Engineer: How does a small helical binder grip a surface where greasy side chains lie among acids and bases? The target is the TnpV protein of Enterococcus casseliflavus, and the binder has 66 residues.

Target sequence: MKKQSEENMKEKNLSSDLFNDQVLTEYGIMAAEYLQANNPMTFEMKLMQGELMDYLLKKEAWAIEMEIETFKKLKKEVKEPTTINILESEQHNKNLLSQAKEITQEILLNSLPTRPMNLNQDPFST

Starting binder: SDSDELIRFIDKAWDVIADLLKELRGKGSGGVSVAASSSTAREFVDLLVRLIRRHARRAEREERSR

Structure prediction before any mutation:
């Protein structure tokens, strides 16, 4: 009971340090949370080696660039009707940005290291 | 380098902002401010400000470490 309480406090303090001082933006926080949940050994290894923050910053920068490029592509591929007004044009752009964010989020999270694939690979396991 | 990647981000985000503003001017809203015309453009401006501030803080830490 005391050991479990100390571990919970340690985990809370670690999470607070990661998100302190607004160093990471939304993609960086998302990557940190996903990595911690799905590959906690890699998360802890990078943290102990002092490499975690630099890793997350690089992933975040990559994702931000991808969002910008994806938004630009969607703007080129999805034409506005010429008859829409300024408010409708802004809503169209907001929808495209939301789509760019969803696409970028999926690619970002899929790019993160996960636990090693099946150490005992079973062809009948799905 | 890190600075080169930040400059590329700034250029790409600024291109999007400029295109959005040009689009709005073409719809007859000449002289309308970024804040009044487009929340989408504002998001990219806010993103740029956050990234520039972060870069400045990191550069300051590196100078202190020298």
């Amino acid at each position: 009971m005391k050991k479990q309480s100390e571990e919970n406090m340690k985990e809370k303090n670690l999470s607070s340090d990661l998100f302190n001082d607004q160093v990471l933006t939304e993609y960086g926080i998302m990557a940190a949370e996903y990595l911690q949940a799905n590959n906690p050994m890699t998360f802890e290894m990078k943290l102990m080696q002092g490499e975690l923050m630099d890793y997350l910053l690089k992933k975040e920068a990559w994702a931000i660039e991808m969002e910008i490029e994806t938004f630009k592509k969607l703007k080129k591929e999805v034409k506005e009707p010429t008859t829409i007004n300024i408010l409708e044009s802004e809503q169209h752009n907001k929808n495209l940005l939301s789509q760019a964010k969803e696409i970028t989020q999926e690619i970002l999270l899929n790019s993160l290291p996960t636990r090693p694939m099946n150490l005992n690979q079973d062809p009948f396991s799905t | 380098s890190d600075s080169d990647e930040l400059i590329r981000f700034i250029d790409k985000a600024w291109d999007v902002i400029a295109d959005l503003l040009k689009e709005l001017r073409g719809k007859g809203s000449g002289g309308v401010s970024v804040a009044a015309s487009s929340s989408t453009a504002r998001e990219f401006v806010d993103l740029l400000v956050r990234l520039i501030r972060r870069h400045a803080r990191r550069a300051e830490r590196e100078e202190r470490s020298r």

Analyst: It has to cover the nonpolar patches while giving nearby polar groups partners to replace the water they lose. Every structure and effect here is computed, with each outcome resting on a model's rating of the interface and none on measurement. Each step is compared with the incumbent, the best design so far.

Engineer: What does K12M do, in the binder's first helix?

Analyst: Predicted affinity is far lower. K12 lies against the target's E65 and E69 and forms salt bridges with them. Methionine has similar reach but no charge, so it probably leaves those acids uncompensated. The variant has no reliable predicted placement.

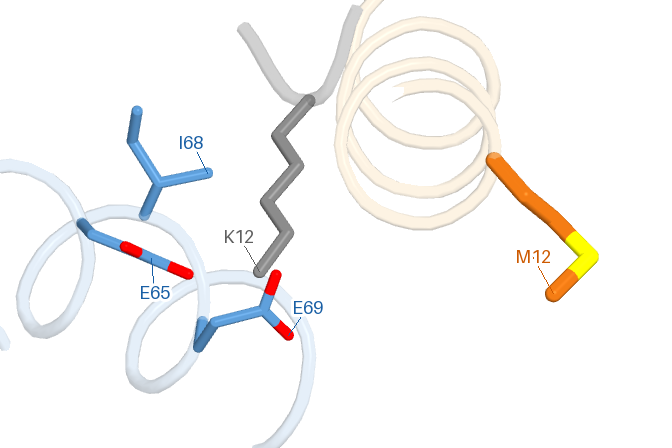
K12M overlaid on the earlier pose near target E65, I68 and E69, with the old side chain gray, the new one orange and target residues blue. Throughout, dashed lines are the polar contacts of just the one model drawn; the discussion ignores those that don't recur across predictions.

Engineer: And V16F, a turn further along?

Analyst: It is expected to hurt badly. V16 nestles against target F71 and K72. Another aromatic ring might seem a good partner for F71, but the model finds no convincing complex, which suggests too little room for it.

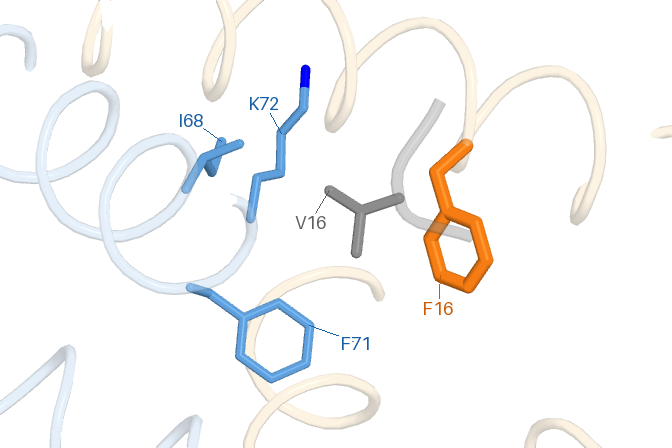
V16F overlaid on the earlier pose, with target I68, F71 and K72.

Engineer: What about L47F, in the second helix?

Analyst: Computed binding goes down sharply. L47 makes a nonpolar contact with target I64. Phenylalanine is also greasy, but its broad, rigid ring may not fit the same space. Its own contacts are unknown, since the docking becomes uncertain.

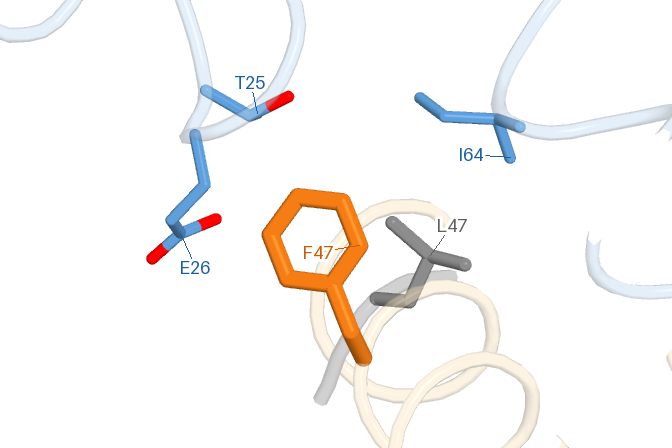
L47F superimposed on the earlier pose beside target T25, E26 and I64.

Engineer: How does R50E fare on that helix?

Analyst: It scores far below the incumbent. R50 rests on target T25 and pairs with E26. Glutamate would put a negative charge beside that acid, a plausible reason why no dependable pose emerges.

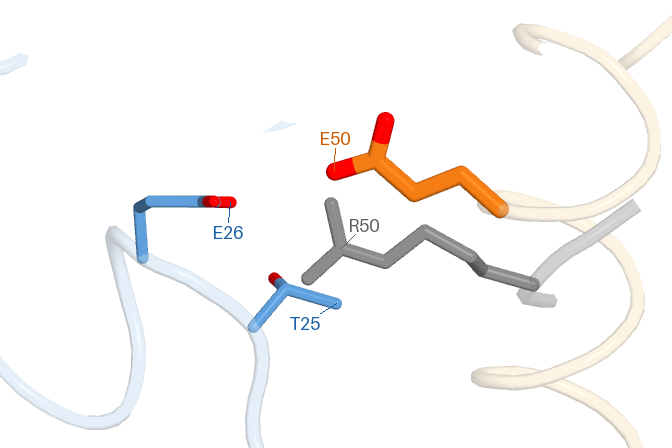
R50E overlaid on the earlier pose near target T25 and E26.

Engineer: Suppose we make R54K.

Analyst: That is predicted to diminish binding greatly. R54 donates a hydrogen bond to the backbone of target V23, lies against L57 and forms a salt bridge with E60. Lysine keeps the charge, yet the binder cannot be placed with confidence. Perhaps its compact amine cannot bridge these partners as arginine's flat end group does.

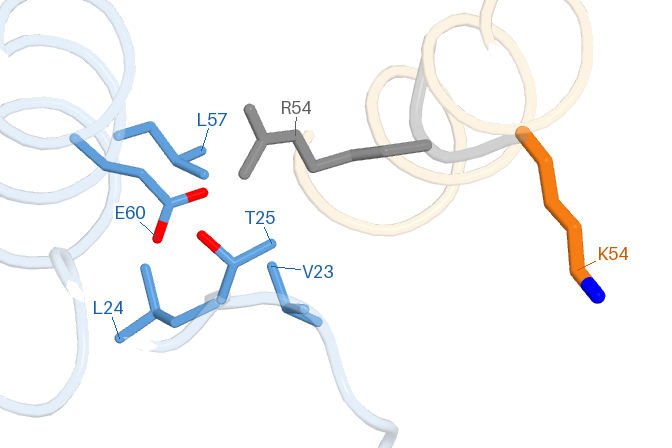
R54K in the earlier pose, among target V23, L24, T25, L57 and E60.

Engineer: Back at binder position 50, what does R50M give?

Analyst: Much lower predicted affinity, with no trustworthy pose. Methionine could in principle cover target T25, but it cannot pair with E26. Since it adds no negative charge, repulsion alone cannot explain the losses at this position.

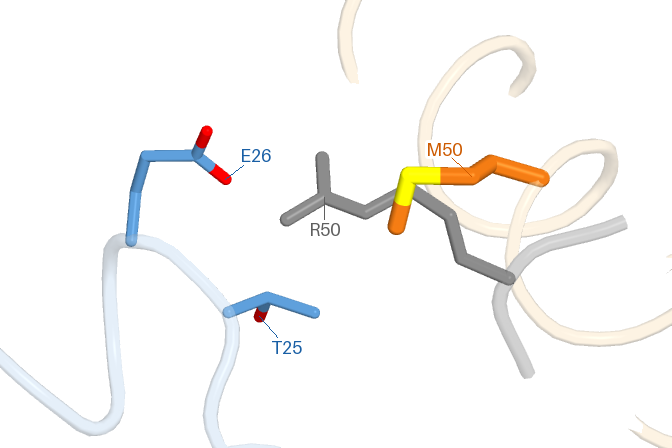
R50M superimposed on the earlier pose, with target T25 and E26.

Engineer: And R50Q?

Analyst: Again computed binding drops steeply, and the placement is uncertain. Glutamine can donate hydrogen bonds, but it is shorter and neutral. With acidic, nonpolar and polar replacements all losing, I infer that arginine's reach and charge together suit target T25 and E26. The starting design remains the incumbent.

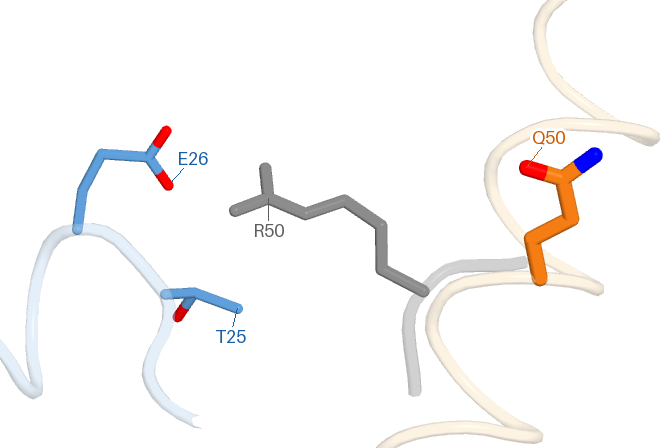
R50Q laid onto the earlier pose beside target T25 and E26.

Engineer: What happens with K12L?

Analyst: It too is expected to hurt severely, leaving no credible complex. Leucine favors helices and offers a packing surface, but like methionine it cannot form lysine's salt bridges with target E65 and E69. The missing positive charge is the likely common cause.

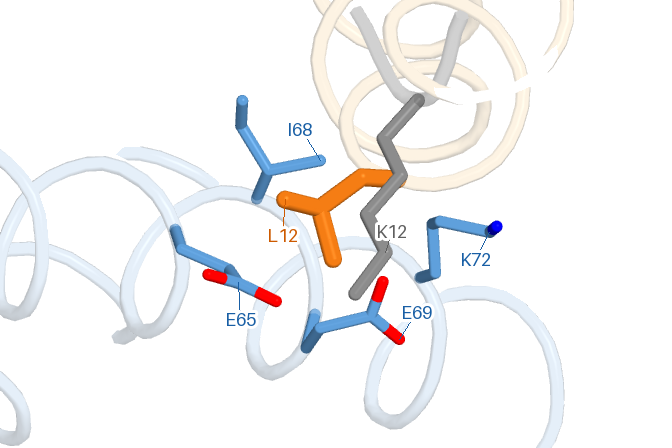
K12L overlaid on the earlier pose, with target E65, I68, E69 and K72.

Engineer: How about F9L, in the first helix?

Analyst: Predicted affinity is higher, so F9L is carried forward. F9 sits on target A61 and E65. Leucine keeps those contacts and also reaches I64. A smaller, branched side chain may settle against this part of the target helix more closely than a flat ring can.

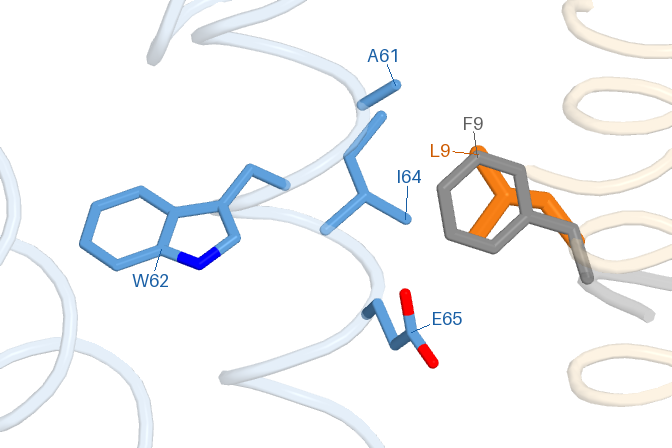
F9L with target A61, W62, I64 and E65.

Engineer: On that background, what does R54Q do?

Analyst: It scores about level with the incumbent, so R54 stays. Glutamine keeps the hydrogen bond to target V23's backbone, replaces the E60 salt bridge with a hydrogen bond and gives up the packing on L57. Its amide is a flat hydrogen-bonding group, like arginine's tip and unlike lysine's. Geometry may therefore matter more than charge here, although lysine was assessed before F9L.

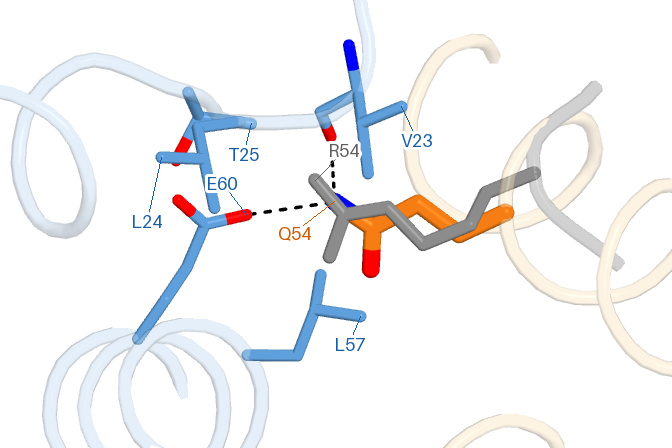
R54Q among target V23, L24, T25, L57 and E60.

Engineer: What about T40V, near the start of the second helix?

Analyst: Computed binding is essentially unchanged, and the substitution is not kept. T40 hydrogen-bonds to target E90 through its backbone and hydroxyl, and touches N93. Valine has a similar shape without the hydroxyl. It retains the backbone bond and the N93 contact while adding packing on K94, which may offset the loss.

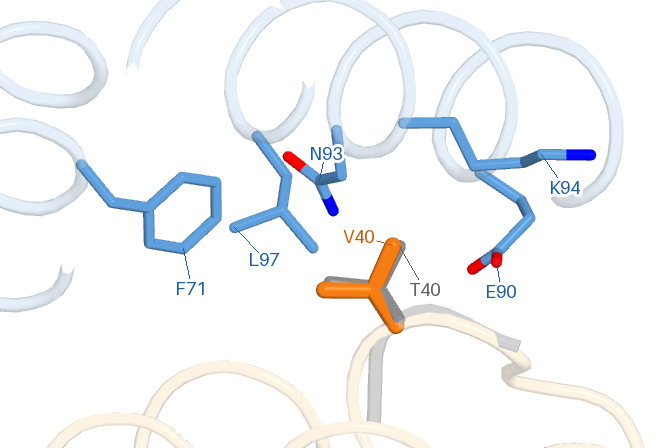
T40V with target F71, E90, N93, K94 and L97.

Engineer: And E5T, near the binder's amino terminus?

Analyst: It is predicted to boost binding and joins F9L in the incumbent. E5 lies against target A61, whereas threonine only grazes it, so the contacts do not explain the gain. Removing a negative charge near an acidic stretch of the target could contribute, but that is conjecture.

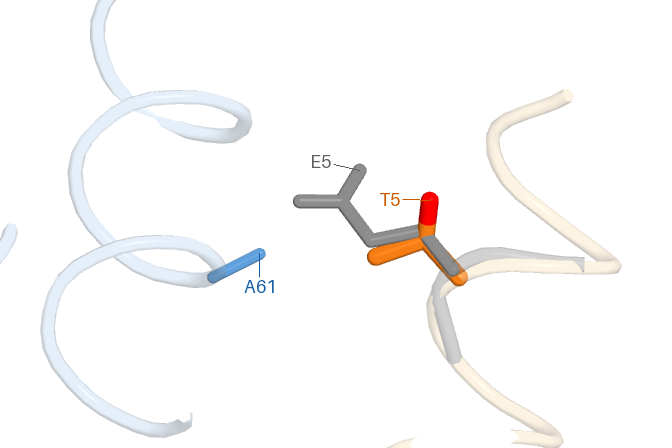
E5T beside target A61, with the old binder laid onto the new pose.

Engineer: What does S39A do, where the second helix begins?

Analyst: It scores well below the incumbent, a large loss. S39 hydrogen-bonds to target E90 through its side chain and backbone, while alanine holds no lasting contact. The binder shifts, its T40 leaves target N93, and its R54 loses the bond to the backbone of target V23. The serine hydroxyl seems to help position the whole helix.

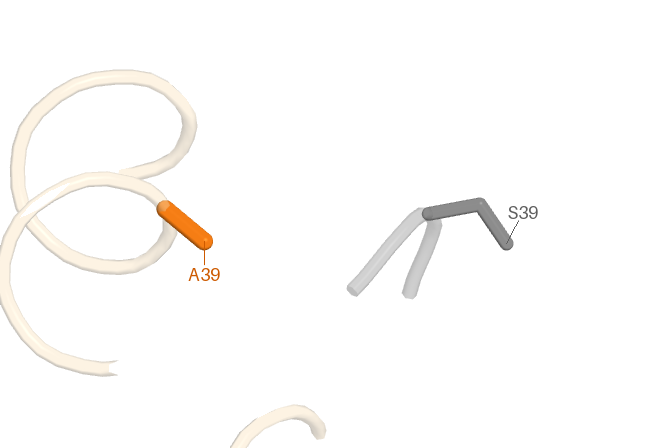
S39A with the old binder laid onto the new pose and no target residue close enough to be drawn.

Engineer: How does D11R fare in the first helix?

Analyst: Predicted affinity is far lower, and no pose is convincing. D11 has no persistent contact with the target, so lost contacts cannot account for this. Reversing the charge might disturb the binder's own helix or repel target lysines such as K72.

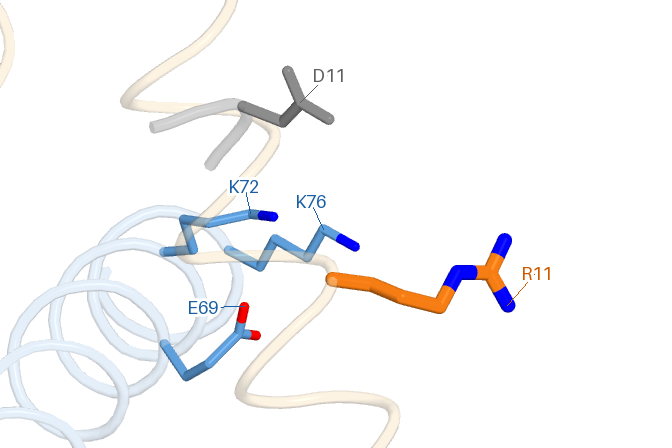
D11R overlaid on the earlier pose, with target E69, K72 and K76.

Engineer: What about S29L, in the loop between the helices?

Analyst: It is expected to hurt considerably. S29 touches target I86, seemingly an inviting partner for leucine, but the variant has no reliable placement. This glycine-rich loop may need a small or polar residue to take its shape.

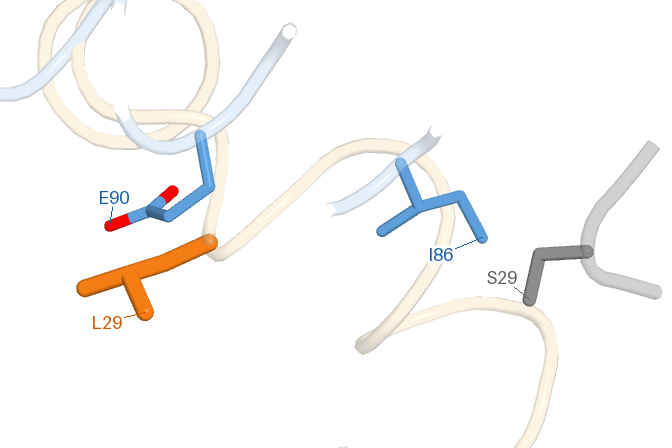
S29L superimposed on the earlier pose near target I86 and E90.

Engineer: And L20I, in the first helix?

Analyst: Computed binding holds roughly steady, and leucine stays. In the incumbent, L20 lies against target F71 and K75. Isoleucine branches closer to the backbone and only brushes F71 and N93. The position appears to tolerate looser packing from a nonpolar residue of the same size.

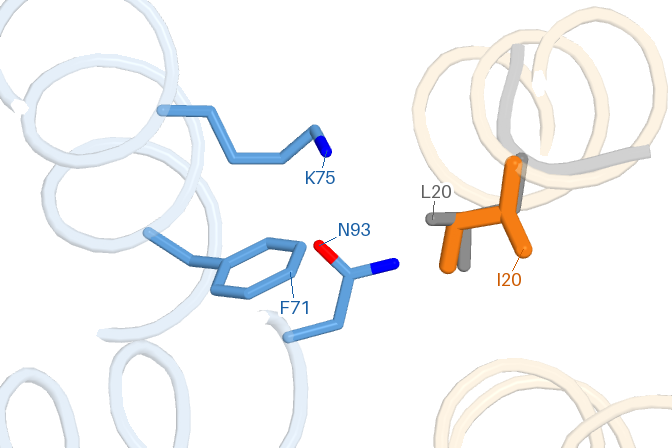
L20I with target F71, K75 and N93.

Engineer: What comes of A35V, in the loop?

Analyst: Predicted affinity is about the same, so it is not adopted. Neither alanine nor valine stays in contact with the target. Elsewhere, binder R57 comes to rest on target D21, with no evident benefit.

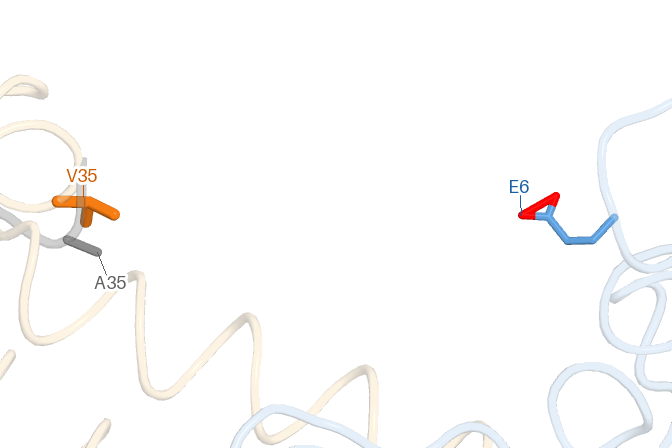
A35V with target E6.

Engineer: And L48R, in the second helix?

Analyst: It scores on a par with the incumbent, which is retained. Neither side chain engages the target consistently, which probably explains the tolerance. Elsewhere, binder L24 gains packing on target I86, while binder K12 approaches the like-charged target K72. Those effects may cancel.

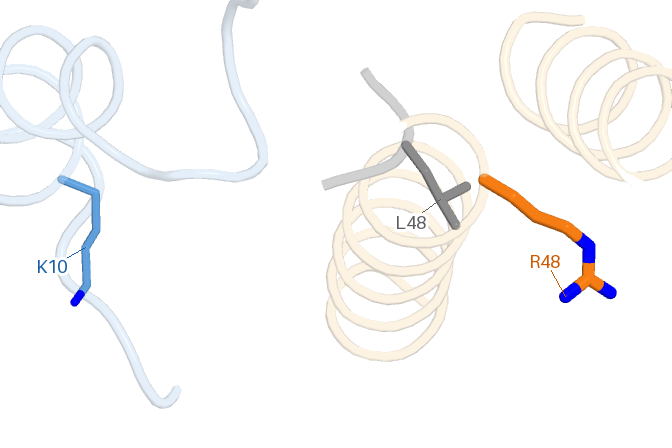
L48R with target K10.

Engineer: Which design comes out best overall?

Analyst: The one carrying E5T/F9L. Its predicted affinity is far higher than the starting design's, and its interface is modelled with confidence.

Final binder: SDSDTLIRLIDKAWDVIADLLKELRGKGSGGVSVAASSSTAREFVDLLVRLIRRHARRAEREERSR

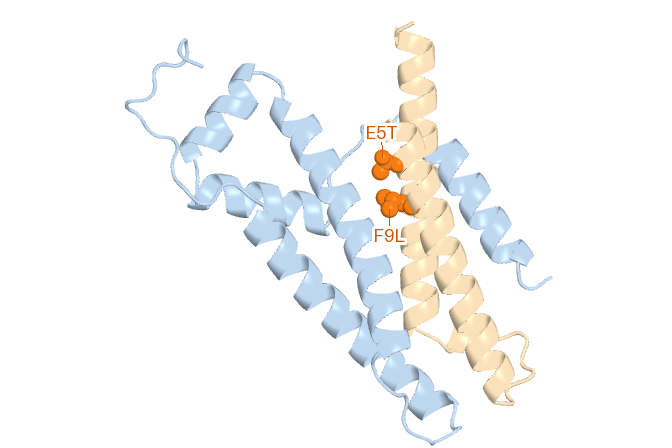
The whole final complex, with the target pale blue, the binder pale orange and side chains that differ from the start as orange spheres.

Engineer: So what does this target want from a binder?

Analyst: The predictions favor moderately sized aliphatic side chains along the target's helical face: binder L9 on target A61, I64 and E65, V16 on F71 and K72, L20 on F71 and K75, and L47 on I64 and I68. Leucine is preferred to phenylalanine at 9 and 47, and valine to phenylalanine at 16. Binder F44 does place a ring on target F71 and L97, but it is never varied.

Around that core, they favor specific polar partners. Binder position 12 wants lysine for target E65 and E69, and 39 wants serine for E90, while the hydroxyl at 40 appears dispensable. Position 54 accepts arginine or glutamine for target E60 and the V23 backbone. Position 50 prefers arginine, although the final model shows it only resting on target T25, so its E26 salt bridge is an uncertain explanation. Threonine is favored over glutamate at binder position 5.

The changes to avoid, as predicted, are aromatic bulk at 16 or 47, nonpolar replacements at 12, loss of arginine at 50, lysine at 54, alanine at 39, leucine at 29 and arginine at 11.